# Redesigning a minibinder against an ABM domain protein

Our target is an ABM domain-containing protein from Actinomycetes, possibly just one domain of it. The site spans helices, strands and a loop, and mixes aromatic and charged side chains.

The target sequence: MITVVSTMQLKSNSENEWDHLIRERFKSAHDKEGWISGQLLAPSHEPSTRVIIGTWRSRQDWEAWHKDPAFLASRTRLDELQSVDHQTALYDVIEDAQGTN

We begin with this 74-residue, three-helix minibinder: DYEELIELIKETEEFKKYVEERLKKADGKLIKSYKEKIKKLKFFLSILKEMEKTGDYSEDELEEIAAEVYMLQT

The predicted pose of the binder on its target:
């Protein structure tokens, strides 16, 4: 199980469109083999910064997602809306503690 | 696995071409970022093509490069 963390900065006034495209990616990724969860985060004092957290059963499932037509179809527009290129880190999940509500 | 290596080379070349097209339209900080990304992709391609030529690689080495290439995609 892996967690992927990506950080990027958006162009001014691009936040709503970019966020919409990411929400559509989450919907599409929900149907992909190995998708576990996703979060879209914004720092409280940096309105144009975003962090994406995605958790997958395996690295291979995450890699295969990049071949999905929906991923490829959105890539150009997402890049156009970003002012600083993204940075990504991969983490092996050593401990996965879930709440029991 | 040889099929994975060939596919990764193809995907990496296609992604490098995509970033080169993005660079033509880039401004500001993105110009430097895209140039650095292209340099990394060229470096990874040189390694992958040497692996193909020699057959001298482990699955772990291939998987490490694959992860690096996919981390560069948005």
């Amino acid at each position: 199980m892996i967690t992927v963390v990506s950080t990027m900065q958006l162009k001014s006034n691009s936040e709503n469109e970019w966020d919409h495209l990411i929400r559509e990616r989450f919907k599409s990724a929900h149907d992909k083999e190995g998708w576990i969860s996703g979060q879209l985060l914004a720092p409280s004092h940096e309105p144009s910064t975003r962090v994406i957290i995605g958790t997958w059963r395996s690295r291979q499932d995450w890699e295969a997602w990049h071949k999905d037509p929906a991923f490829l179809a959105s890539r150009t527009r997402l890049d156009e809306l970003q002012s600083v290129d993204h940075q990504t880190a991969l983490y092996d999940v050593i401990e996965d503690a879930q709440g029991t509500n | 696995d040889y099929e994975e290596l060939i596919e990764l080379i193809k995907e990496t070349e296609e992604f490098k071409k995509y970033v080169e097209e993005r660079l033509k339209k880039a401004d500001g900080k993105l110009i430097k970022s895209y140039k650095e990304k292209i340099k990394k992709l060229k470096f990874f391609l040189s390694i992958l093509k040497e692996m193909e030529k020699t057959g001298d690689y482990s699955e772990d080495e291939l998987e490490e490069i694959a992860a690096e290439v996919y981390m560069l995609q948005t």

However plausible they look, the structures and binding effects here are computed, and none is measured.

At the outset, the binder's helix 1 meets target K67, R75, T76 and D79. Helix 2 lies along the target's S83–D85 loop, while helix 3 and the tail reach target R59, W62, H66, H86 and the T88–L90 strand. In each round, a script makes substitutions in the working design, our best so far, and we compare the two. Residues belong to the binder unless labelled as the target's.

## Round 1: Y18T+Y34H+A66H

Y18T+Y34H+A66H is predicted to be harmful. In helix 1, Y18 rests against target R75 and T76 and hydrogen-bonds to their backbone and to target D79. The shorter threonine holds none of this, which may outweigh the new hydrogen bond from H66, in helix 3, to target E63. Position 34, in helix 2, stays peripheral.

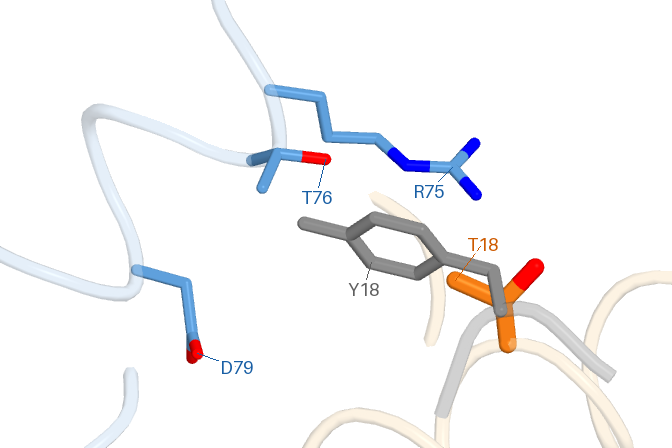
Y18T beside target R75, T76 and D79, with the old side chain gray, the new one orange and target residues blue. These views use one predicted model apiece and draw its polar contacts as dashes; only those that persist from model to model count as bonds in the text.

## Round 2: E7I+A67I+Y70F

We keep the starting design and try E7I+A67I+Y70F, which is predicted to be very harmful. Position 7, in helix 1, loses only a faint contact with target K67. In helix 3, I67 still leans on target R59, and F70 still lies against target W62, E63 and H66. The contacts don't explain the drop, though the lost tyrosine hydroxyl is a suspect.

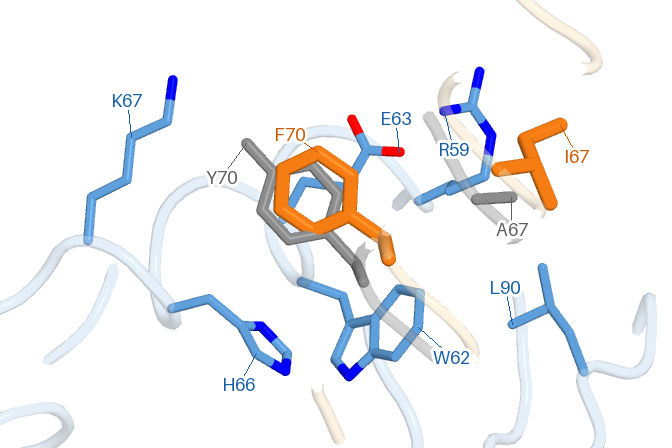
Y70F and A67I near target R59, W62, E63 and H66.

## Round 3: Y18E+Y34R+L72N

The prediction for Y18E+Y34R+L72N is harmful. E18 forms a salt bridge with target R75, and R34 forms one with target D85. But the ring at 18 is gone, and position 72, in helix 3, loses its backbone hydrogen bond to target H86. Matching charges apparently cannot make up for those losses.

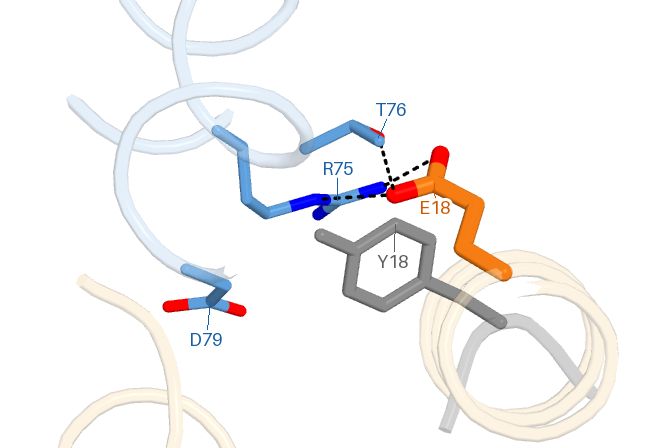
Y18E with target R75, T76 and D79.

## Round 4: Y18Q+Y70L+L72F

Y18Q+Y70L+L72F is predicted to be severely harmful. No reliable bound arrangement emerges, so we have no new contacts to read. Removing both the ring against target R75 and the ring against target W62 may be too much, although the bulkier F72 could contribute.

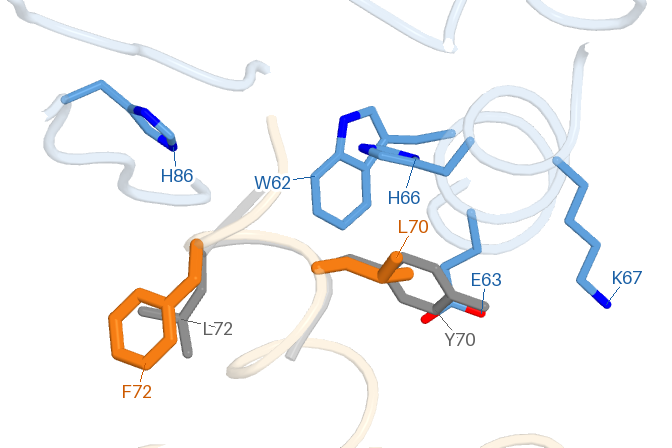
Y70L and L72F near target W62, E63, H66 and H86.

## Round 5: Y18P+E63D+A67S

With Y18P+E63D+A67S, the predicted effect is very harmful. Proline gives up the contacts of Y18 and, lacking a backbone NH, may distort helix 1. In helix 3, shortening the binder's E63 to aspartate breaks its salt bridge with target R59, though S67 adds a hydrogen bond to that arginine.

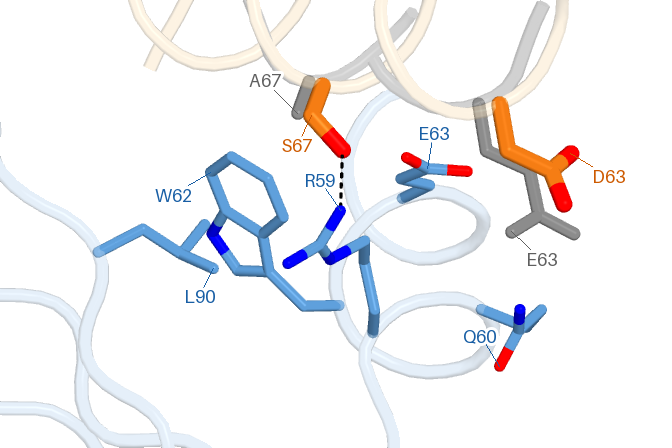
A67S and E63D near target R59, Q60 and W62.

## Round 6: Y34F+Y70I

Y34F+Y70I is predicted to be strongly harmful. Position 34 remains marginal, and I70 touches the same target W62, E63 and H66 as the tyrosine. Elsewhere, E11 in helix 1 stops resting on target K67, and A67 on target R59. A branched, nonpolar side chain at 70 may seat the binder poorly on this partly polar patch.

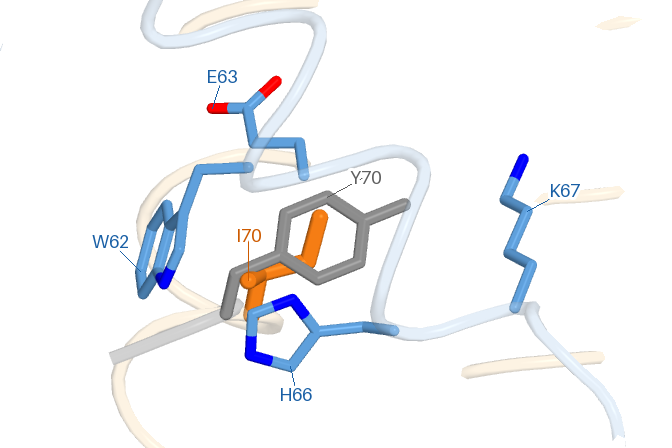
Y70I against target W62, E63 and H66.

## Round 7: Y18F+S33E+E63K

Next, Y18F+S33E+E63K is predicted to be harmful. F18 keeps the packing on target R75 and T76 but loses the hydrogen bonds, suggesting that a ring alone falls short. K63 replaces the salt bridge to target R59 with a like charge, another possible cost. In helix 2, E33 gains a hydrogen bond to the backbone of target D85.

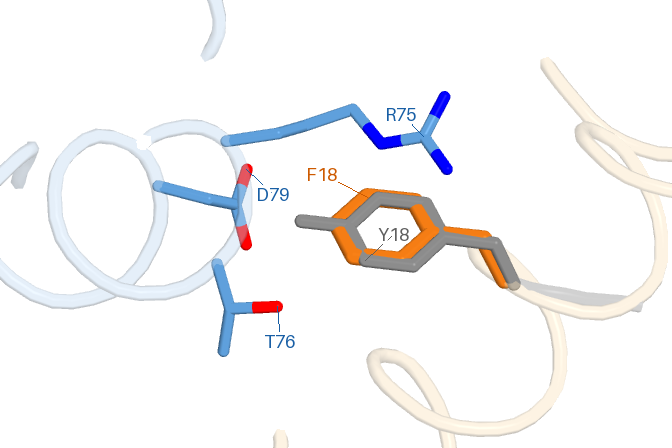
Y18F with target R75, T76 and D79.

## Round 8: E63Q+E64Q+M71H

E63Q+E64Q+M71H, all in helix 3, comes out as harmful in the prediction. Both glutamines lose touch with target R59. M71 spreads across target W62, T88, A89 and L90, whereas histidine reaches only target T88, hydrogen-bonding to its backbone. A flexible, greasy chain probably fits this surface better than a rigid, polar ring.

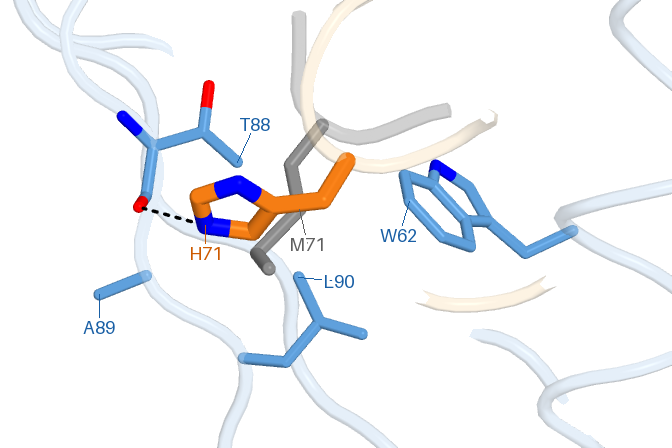
M71H beside target W62, T88, A89 and L90.

## Round 9: F15Y+L30V

F15Y+L30V is predicted to be helpful. In helix 1, F15 only grazes target R75, while Y15 settles against it, as aromatic rings often do with arginine. In helix 2, the smaller V30 keeps target S83 and V84 but releases target D85. We can't divide the credit, and both substitutions enter the working design.

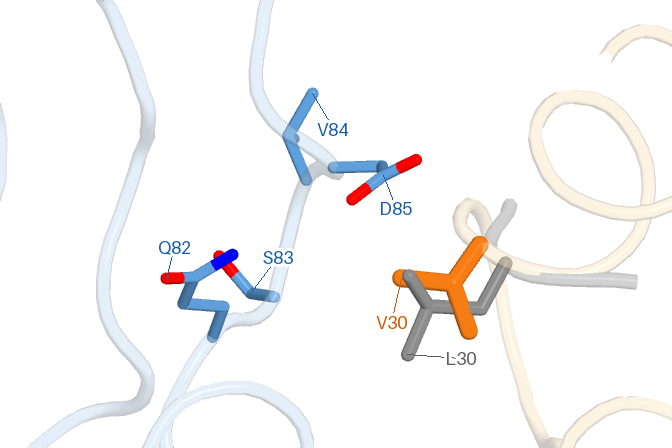
L30V along target Q82, S83, V84 and D85.

## Round 10: Y15W+Y18V+M71L

For Y15W+Y18V+M71L, we get a prediction of very harmful. The complex is too uncertain to interpret. Both tyrosines against target R75 change, along with the methionine on target W62 and the nearby strand, so any of them could be responsible.

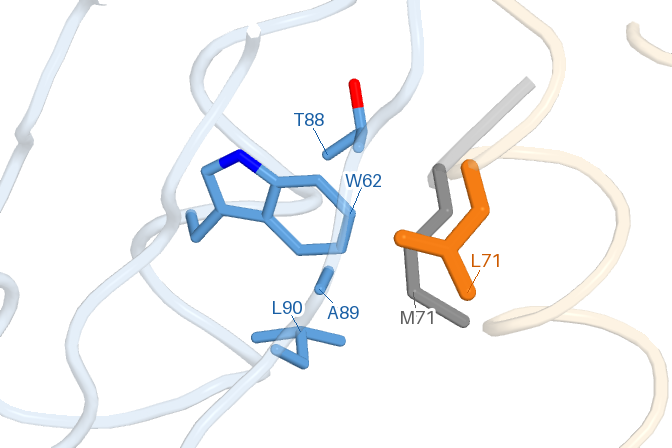
M71L near target W62, T88, A89 and L90.

## Round 11: Y15D+K37T

Y15D+K37T is predicted to be harmful. D15 trades ring packing on target R75 for a salt bridge, while T37, in helix 2, gives up the lysine's salt bridge to target D85. Threonine is short and uncharged, so helix 2 plausibly loses a useful tether.

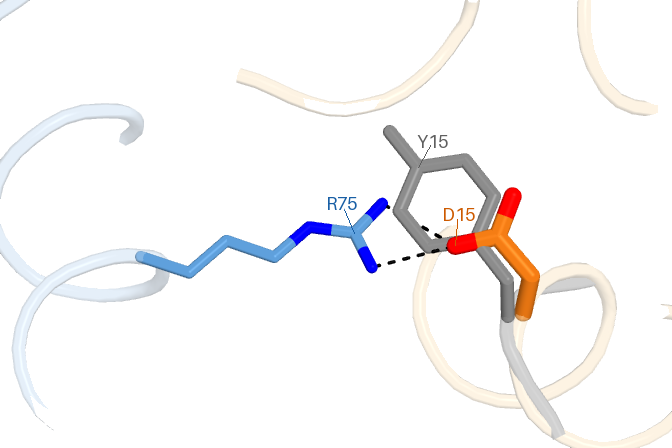
Y15D beside target R75.

## Round 12: Y2R+E7S+T74D

Y2R+E7S+T74D is predicted to be harmless, with no clear gain. Position 2, in helix 1, stays off the target, and S7 drops the salt bridge that E7 now makes with target K67. At the tail, T74 hydrogen-bonds to target R25, R75 and D79; aspartate instead bonds to target S6, W62, H66 and T88. The tail seems to have alternative polar partners. We leave the working design as it is.

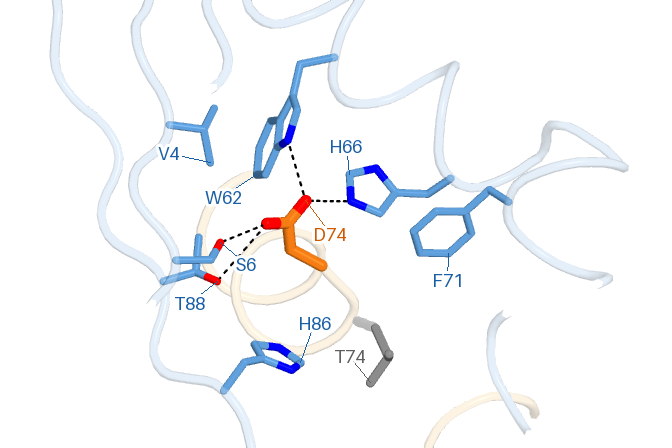
T74D among target S6, W62, H66 and T88.

## Round 13: E7S+T74N

E7S+T74N also looks harmless in the prediction, and is not kept. Again the salt bridge to target K67 goes. N74 hydrogen-bonds to target S6, W62 and H66, much like aspartate, so this pocket appears not to require a charge.

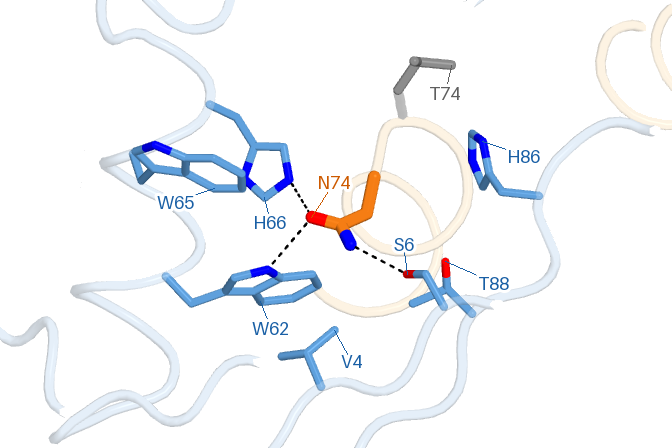
T74N among target S6, W62, H66 and T88.

## Round 14: Y18E+A67V

The pair Y18E+A67V is predicted to be harmful. Glutamate again pairs with target R75, but gives up the tyrosine's contacts with target D79. Position 67 shifts from target R59 to target W62, and M71 loses target A89 and L90, perhaps because the valine crowds it.

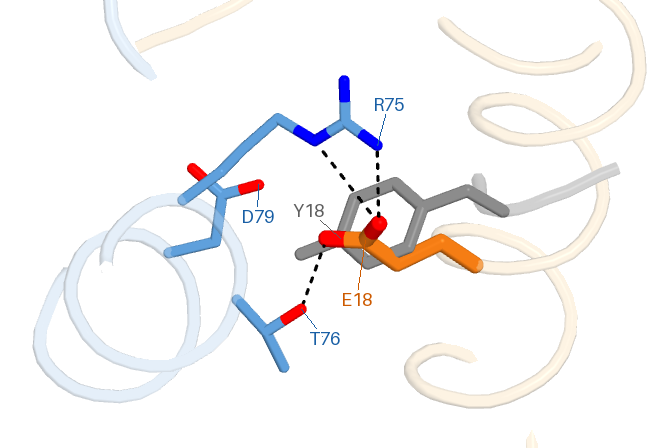
Y18E next to target R75, T76 and D79.

## Round 15: E63S+L72M+T74N

E63S+L72M+T74N is predicted to be helpful. The binder's E63 has only fleeting contacts in the working design, whereas the compact serine hydrogen-bonds to target R59. M72 preserves the backbone bond to target H86, and N74 here bonds to target R25, D79 and Q82. Y15 comes off target R75 as Y18 bonds to its backbone. T74N gave no gain alongside E7S, so its present companions may matter. All three carry forward.

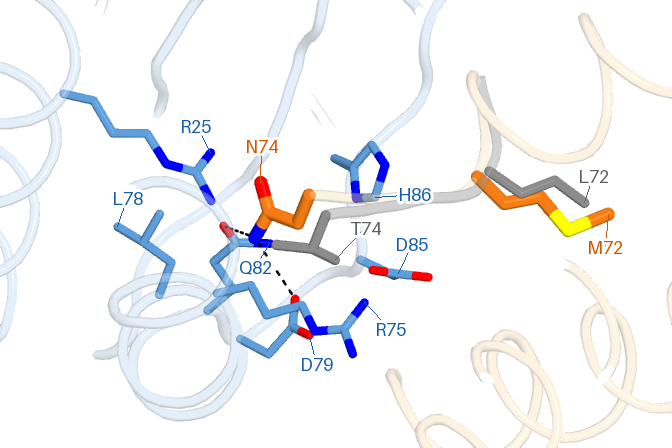
T74N and L72M near target R25, D79, Q82 and H86.

## Round 16: E7S+K29G+K32A

The predicted effect of E7S+K29G+K32A is harmless, neither better nor worse. S7 swaps the salt bridge with target K67 for a hydrogen bond. In helix 2, K29 only brushes the target loop and K32 has no lasting contact, so trimming them plausibly costs little. The working design stands.

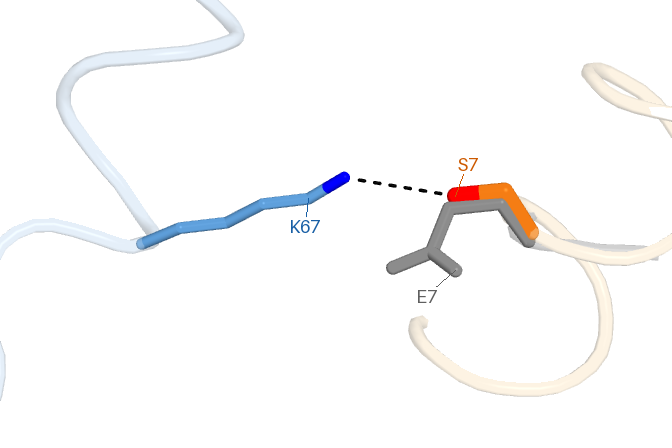
E7S beside target K67.

## Round 17: L8T+Y70H+Q73M

L8T+Y70H+Q73M is predicted to be helpful. H70 keeps the packing on target W62, E63 and H66 and adds a hydrogen bond to the last. Like tyrosine, and unlike phenylalanine, leucine or isoleucine, it offers a ring with a polar group, which may be what this patch prefers.

At the end of helix 3, M73 stays against target H66 but loses the backbone bond to target H86, while N74 moves to target S6 and W62. Position 8, in helix 1, stays off the target. No substitution is isolated, and all three join the working design.

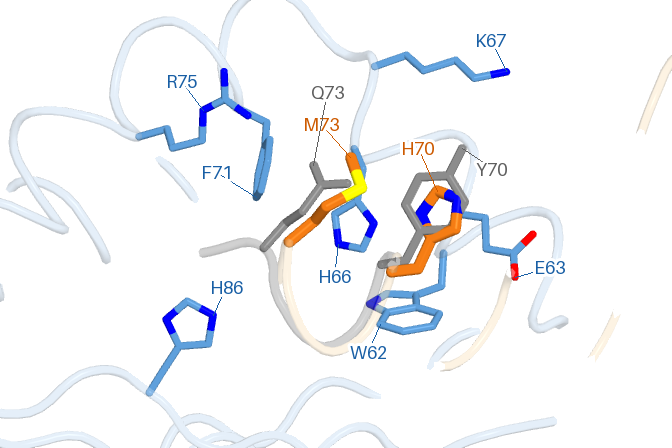
Y70H and Q73M near target W62, E63, H66 and H86.

## Round 18: R22K+K37A

R22K+K37A is predicted to be harmful. In helix 1, R22 forms a salt bridge with target E80, whereas lysine turns to target D79, and Y18 loses part of its hold on target R75 and T76. A37 abandons target D85, so both rounds that remove this lysine fare worse. We keep neither substitution.

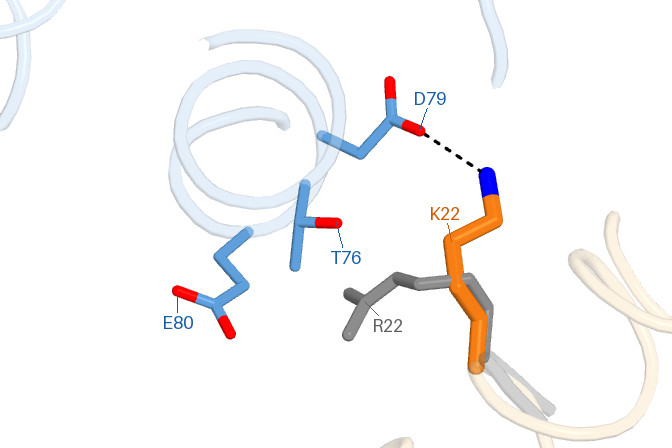
R22K near target T76, D79 and E80.

## The resulting design

The best design comes from round 17 and carries L8T+F15Y+L30V+E63S+Y70H+M71's neighbours L72M+Q73M+T74N. It is predicted to bind far better than the start, with a confidently modelled interface.

Its sequence: DYEELIETIKETEEYKKYVEERLKKADGKVIKSYKEKIKKLKFFLSILKEMEKTGDYSEDELSEIAAEVHMMMN

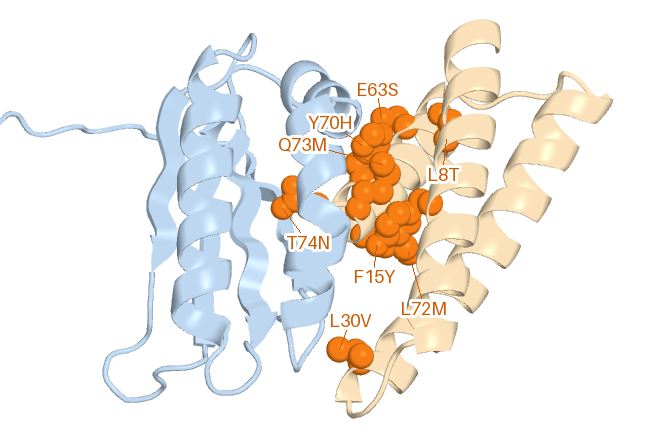
The final complex, with the target pale blue, the binder pale orange and side chains that differ from the start as orange spheres.

## What this target wants

Every round changes several residues, so these preferences are inferences. The predictions favor tyrosine at binder position 18, packing on target R75 and T76 and hydrogen-bonding to target D79. They favor a polar ring at 70 against target W62, E63 and H66, and methionine at 71 reaching toward the target's strand.

Around that core, they favor K37 for target D85, R22 for target E80, a compact valine at 30 on the target loop, serine at 63 for target R59, and methionines at 72 and 73. A small polar residue suits 74, while positions 2, 29 and 32 appear tolerant, and 7 accepts serine.

The predictions argue against purely nonpolar side chains at 70, replacing Y18 or M71, removing the charge at 37, and trading the rings beside target R75 for acids merely to gain a salt bridge.